Q: The target is probable flagellum biosynthesis repressor protein FlbT 2 from Bradyrhizobium diazoefficiens.

Target sequence: MKISLRAGERIYINGAVLRVDRKVSVELVNDVMFLLEGQIMQASDATTAMRQLYFIVQLMLMNPTDVRDASALYGQHHAALVAVCESREMLDGLVAIDELVGATRYFEALKRIRALFPVEQAILAGVATDIPFEAA

Starting binder: SKEELKEKLVEALKKAIENGKSEEDIDEVADLMAEILGLSDKQKRYNKVFVKQAFPLMSPTELFDYVEKKFFNQ

Co-folded model of the target and the binder:
Amino acid sequence: MKISLRAGERIYINGAVLRVDRKVSVELVNDVMFLLEGQIMQASDATTAMRQLYFIVQLMLMNPTDVRDASALYGQHHAALVAVCESREMLDGLVAIDELVGATRYFEALKRIRALFPVEQAILAGVATDIPFEAA
Amino acid sequence: SKEELKEKLVEALKKAIENGKSEEDIDEVADLMAEILGLSDKQKRYNKVFVKQAFPLMSPTELFDYVEKKFFNQ
């Protein structure tokens, strides 16, 4: 898999944060989980319940030595979401996310959470949450 | 009037920050948000999940930025 990085752009890969000083193309020759700078949610972008869930799981991915604290926040937040959601699509998604997190498959969990953002938008109907999360 | 509610929201947020973001103060902020947005009871319960989880973890700057972007269209 080839990844193009712009000058100054960062990539998180396997516990390391790398920054390139010029435009480069990098090939990942084996399977590895990574987050590009655009896939990393900032705290200021965690503006809805599902975006907050994304941010918590992101902490688990990026800080494996501190997973215990983020895991407690995750468990509390996930349970609160399940308790208030009536959408079958949302509830099915929350179950799938919990299975992935329990298996320490955090990158896949983040992809599943991201897929629920449009479903969340529909639930909130007309609530202004249009600050884009850019995964450039 | 929505302008009055928005002013009350800002004051409730200031109070919550000054008091260390007690559950009671955060509930008042969430209730004002729901009233301004015209949320149904179901939407209000959903939104409270976010407010109660996120607001205690946010800095004062982050909280005011959130409220500004969501309620005060720049």

A: All structures and binding outcomes here are computed predictions, not laboratory measurements.

Q: What does E62→V do to the binder?

A: It leaves the score about level. Neither glutamate nor valine at this helix 4 position keeps contact with the target. Binder Q43 gains a hydrogen bond to the backbone of target A125, but the starting binder remains the working design.

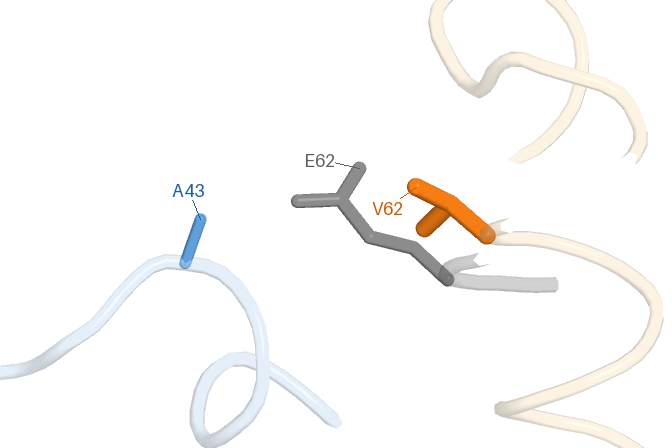
E62→V near target A43, with the old side chain gray, the new one orange and target residues blue. Only one of the repeated predictions is pictured each time, with dashes for its possible hydrogen bonds; the description keeps to bonds found in a majority of the models.

Q: And D27→E + Y66→F?

A: That pair is inferior by the score and is dropped. Binder D27, in helix 2, has no lasting target contact, while Y66 rests against target T47. The variant cannot be placed reliably, so contacts cannot show which edit is responsible.

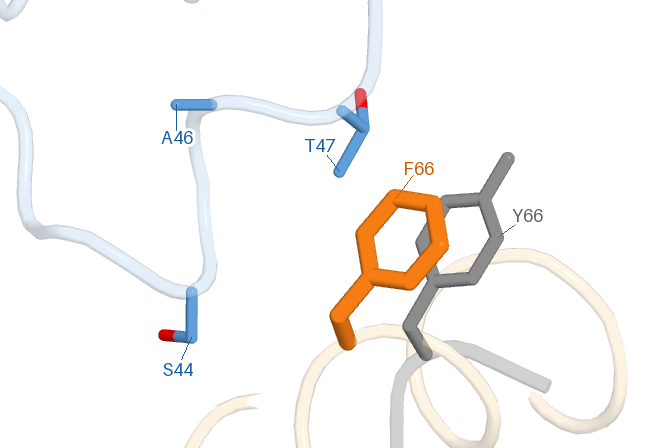
Y66→F beside target S44, A46 and T47.

Q: How about F50→I + Q53→L + K70→Y?

A: By the score it is far inferior, so nothing carries forward. In binder helix 3, F50 lies against target A46, T47, T48 and A49, and Q53 meets target H77; binder K70 has no regular partner. The edits remove a ring and a polar group from the interface, but the new geometry is too uncertain to assign blame.

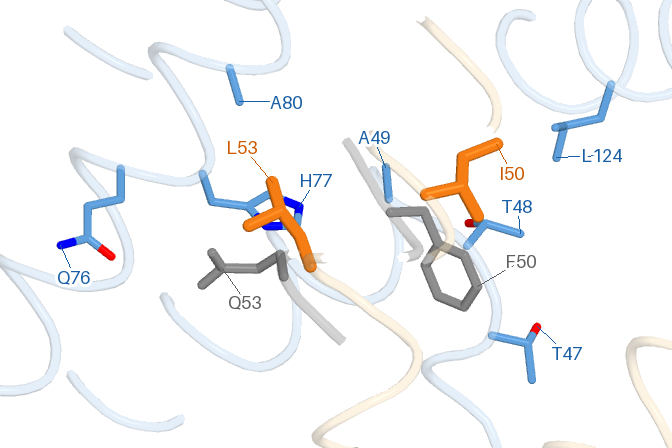
F50→I + Q53→L with target T47, T48, A49 and H77.

Q: What comes of F50→Q + Q53→W?

A: This trial is superior by the score and becomes the working design. The binder shifts, and its Q50 touches target T48 and A49, hydrogen-bonds to the A49 backbone, and bonds through its own backbone to target Q52. The broad ring of binder W53 reaches target Q52, F55 and I56 as well as H77. Binder R45 also gains contact with target V84. This trial alone cannot divide the credit.

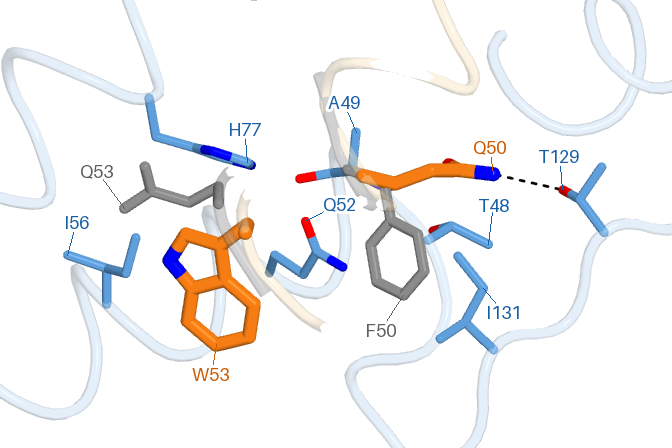
F50→Q + Q53→W among target T48, A49, Q52, I56 and H77.

Q: What if Q50→F follows on its own?

A: The result is far inferior by the score, and Q50 stays. Phenylalanine lacks glutamine's hydrogen-bonding side chain, and no dependable binding arrangement emerges. Glutamine matters in this setting, perhaps because two bulky rings at binder positions 50 and 53, a helical turn apart, are hard to accommodate together.

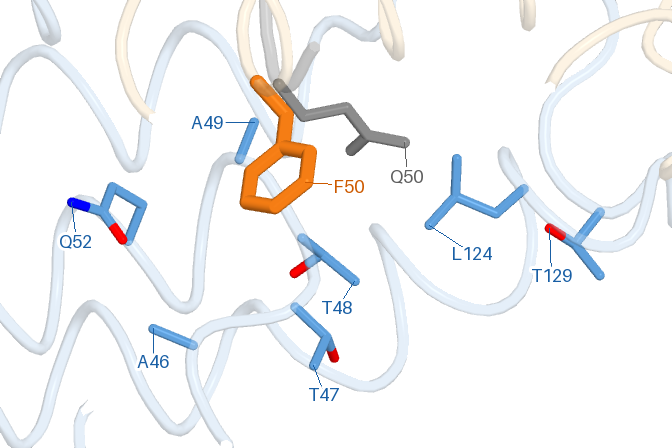
Q50→F near target T47, T48, A49 and Q52.

Q: And K42→R + Q50→F?

A: Also far inferior by the score, and discarded. Binder K42 touches target E86, and arginine keeps its positive charge, but the new contacts are uncertain. Q50→F alone is enough to cause a large drop.

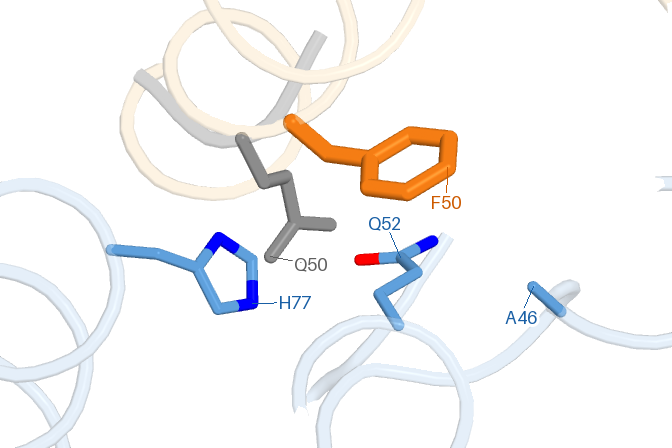
Q50→F with target A46, Q52 and H77, the old binder overlaid on the new pose.

Q: What happens with Y46→I?

A: The score makes it far inferior, so Y46 is retained. This binder tyrosine nestles among target A49, L81, C85, E120 and L124 and hydrogen-bonds to E120. The variant has no trustworthy placement; the shorter isoleucine cannot make that side-chain bond and probably fills the site poorly.

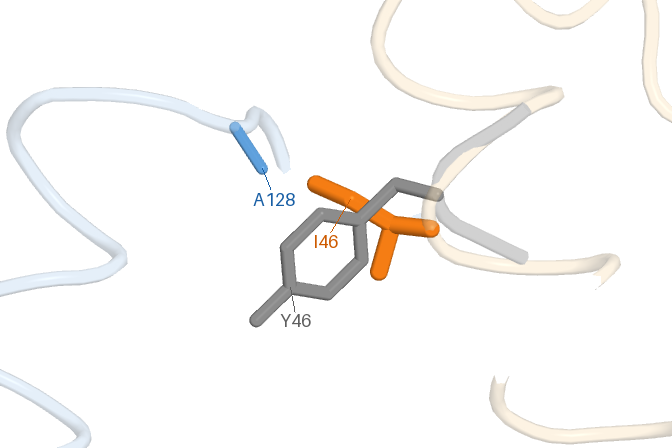
Y46→I with target A128, the old binder superimposed on the new pose.

Q: How does Q50→F + Y66→F fare?

A: It is far inferior by the score and is set aside. In the working design, Y66 touches target I131 and P132, and Q50 hydrogen-bonds to target A49 and Q52. Neither new ring can be located with confidence. Since Q50→F is already costly alone, this says little about Y66→F.

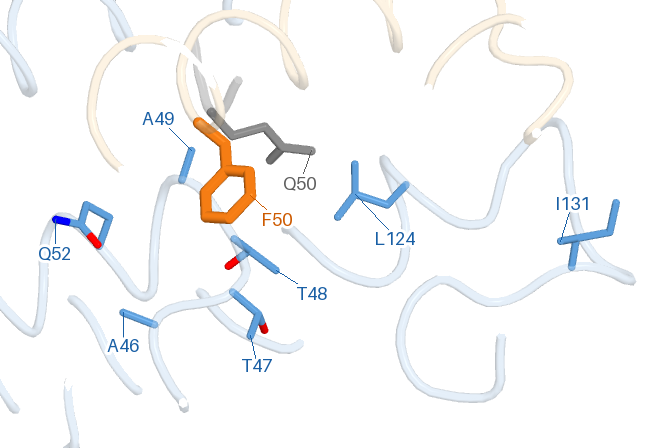
Q50→F amid target T47, T48, A49, Q52 and I131.

Q: What about L39→Q + W53→N?

A: Inferior by the score, so neither edit is kept. Binder L39, in a loop, touches target V127, whereas Q39 has no stable partner. Binder N53 keeps target Q52 and H77 but loses F55 and I56. The binder moves, gaining contacts at target P132 and F133 while losing its R45 salt bridge to target E86 and its Q43 bond to the target I123 backbone.

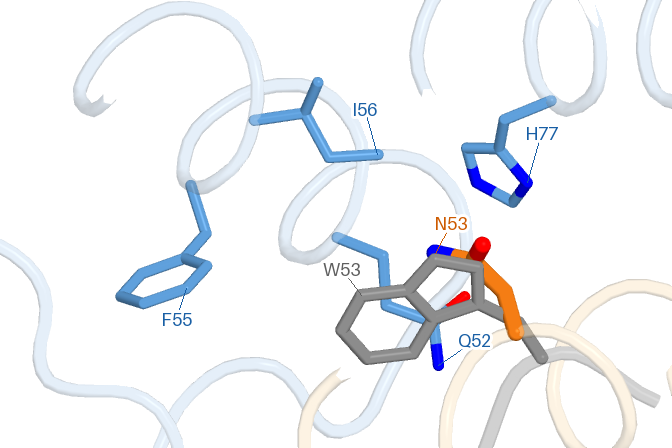
W53→N facing target Q52, F55, I56 and H77.

Q: And W53→N alone?

A: That roughly ties with the working design, which stands. Binder N53 again gives up target F55 and I56, so the large ring seems dispensable, though new contacts, such as binder P56 with target L73, may compensate. This points to L39→Q as the liability in the previous pair. Lost contact with target V127 does not explain that, since it disappears here too.

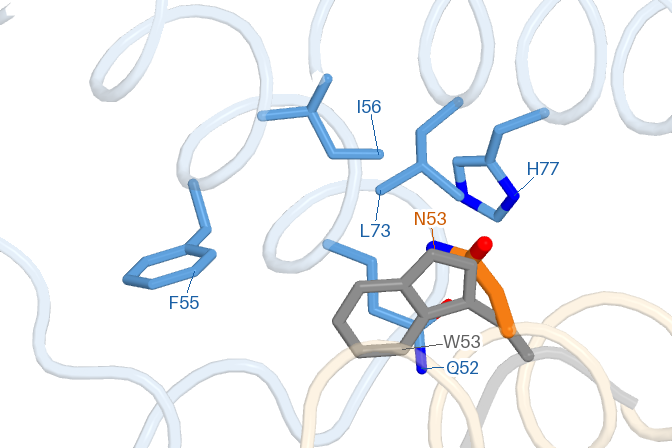
W53→N with target Q52, F55, I56, L73 and H77.

Q: What does K42→R + W53→Q + P56→L give?

A: A design far superior by the score, which becomes the working design. Binder R42 forms a salt bridge with target E86, and binder Q53 hydrogen-bonds to target H77. Binder L56 only grazes target L73, but the binder repositions, and its L57 takes over target Q52, F55 and I56 from the tryptophan. Proline disrupts helical hydrogen bonding, so replacing it may help helix 3 present L57, although no edit is isolated here.

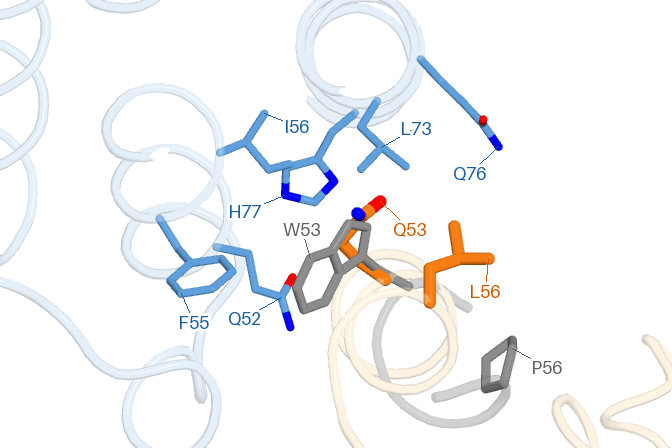
W53→Q + P56→L near target Q52, F55, I56, L73 and H77.

Q: How does Q50→F do on this working design?

A: Here it is superior by the score and carries forward. Binder F50 covers target T47, T48, A49 and Q52 and keeps its backbone bond to Q52, though the hydrogen bonds to target A49 and H77 are lost. The edit that was costly beside W53 and P56 now helps, plausibly because the changed neighbors let the ring settle.

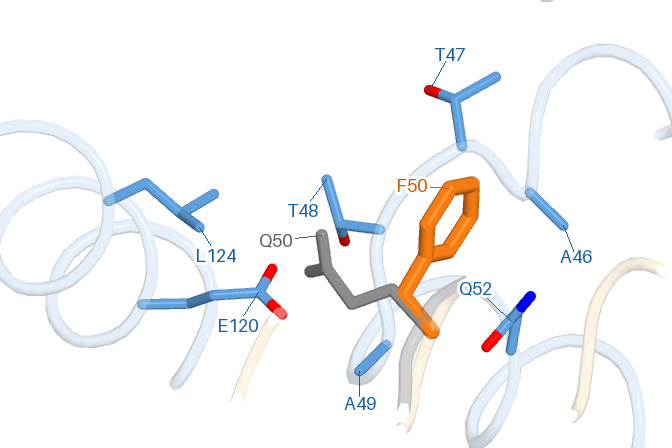
Q50→F against target T47, T48, A49 and Q52.

Q: What about Q53→N?

A: The score is essentially unchanged, and Q53 stays. The shorter amide still touches target Q52 and H77 and hydrogen-bonds to both, while binder L57 trades target F55 for L73. The added bonds bring no clear gain in predicted binding.

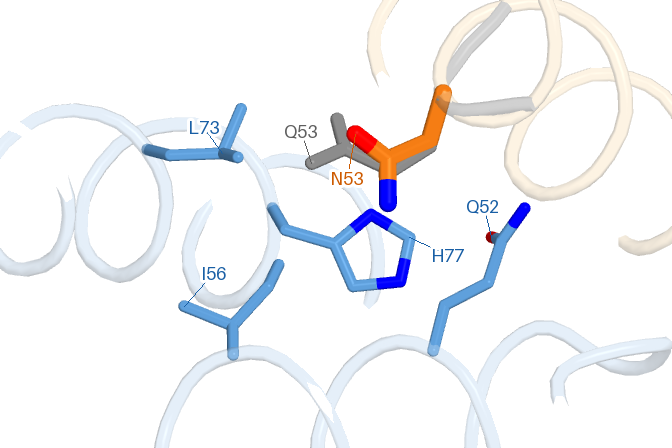
Q53→N beside target Q52, I56, L73 and H77.

Q: And Q43→G + Y66→F?

A: About even by the score, so neither is adopted. Glycine loses the bonds from binder Q43 to the backbone of target I123 and L124, while binder F66 still meets target T47. Those bonds and the tyrosine hydroxyl appear optional here, though binder Q53 regains its bond to target H77, which may mask a cost.

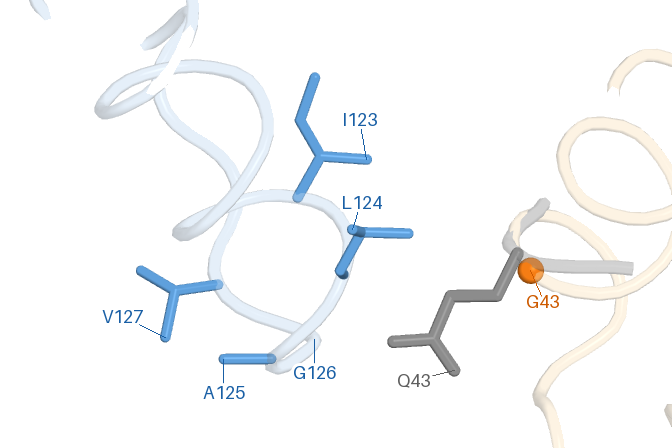
Q43→G alongside target I123 through V127.

Q: What is the effect of Y46→W?

A: It scores comparably, and the working design keeps tyrosine. Tryptophan preserves the hydrogen bond to target E120, loses target A49 and adds M50, V84 and M90. Taken with the isoleucine result, this suggests the site suits a large aromatic group that can donate a hydrogen bond.

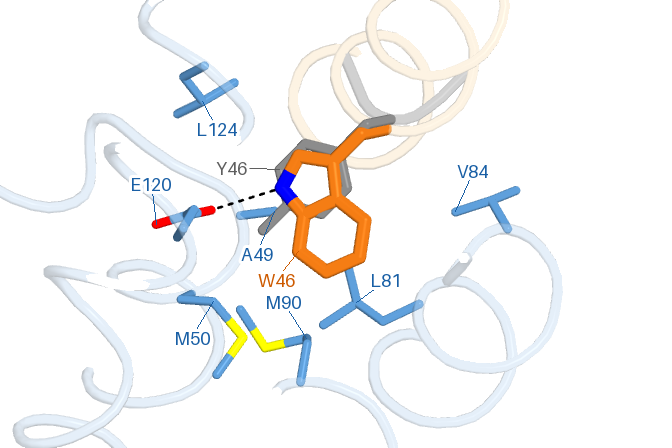
Y46→W among target M50, L81, V84, M90, E120 and L124.

Q: How does F50→S turn out?

A: It is inferior by the score, and F50 remains. Serine keeps contact with target T48 and A49 and the backbone bond to Q52, but no longer lies against target T47 or Q52. The ring's wider coverage probably accounts for the difference.

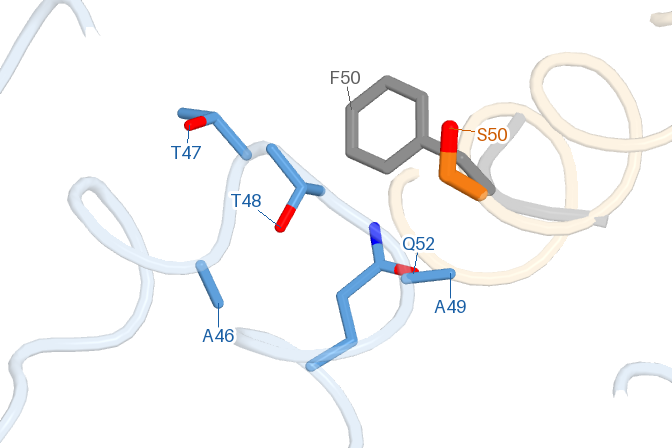
F50→S next to target T47, T48, A49 and Q52.

Q: And Y66→R?

A: Far inferior by the score, and not kept. Arginine still touches target T47, so that contact does not explain the drop. Elsewhere the binder gains contacts at target T129 through I131, but its R45 loses target V84 and E86, and its Q43 loses the bond to target I123. The charged side chain may unsettle the wider interface.

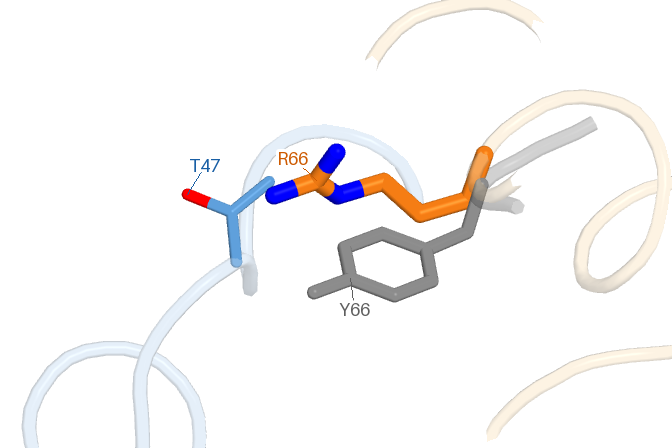
Y66→R beside target T47.

Q: Which design is best overall?

A: The working design reached through F50→Q + Q53→W, then K42→R + W53→Q + P56→L, then Q50→F. Positions 50 and 53 return to their original residues, leaving only K42→R + P56→L. It is far superior to the start by the score, and its interface is confidently predicted.

Final binder: SKEELKEKLVEALKKAIENGKSEEDIDEVADLMAEILGLSDRQKRYNKVFVKQAFLLMSPTELFDYVEKKFFNQ

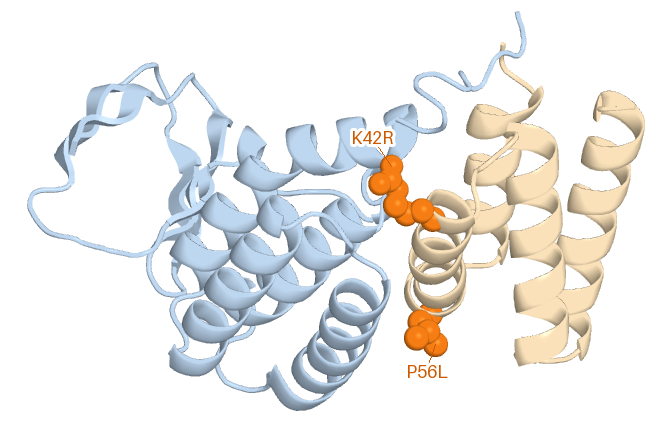
The final complex, with the target pale blue, the binder pale orange and side chains that differ from the start as orange spheres.

Q: What does this target want from a binder?

A: The predictions favor an interface carried by binder helix 3. Position 46 wants tyrosine or tryptophan, lying against target L81, C85 and L124 and bonding to E120. Nonpolar binder V49 covers target A80, L81 and V84, binder L57 covers target F55 and I56, and positively charged binder R42 and R45 face target E86. Leucine at binder position 56 is favored together with R42, though their shares are unresolved.

In that setting, the predictions favor phenylalanine at binder position 50, over target T47 through A49, and glutamine or asparagine at 53, beside target Q52 and H77. An aromatic residue at binder position 66 suits target T47. They disfavor isoleucine at binder position 46, serine at 50, arginine at 66, and F50 combined with W53 while P56 remains.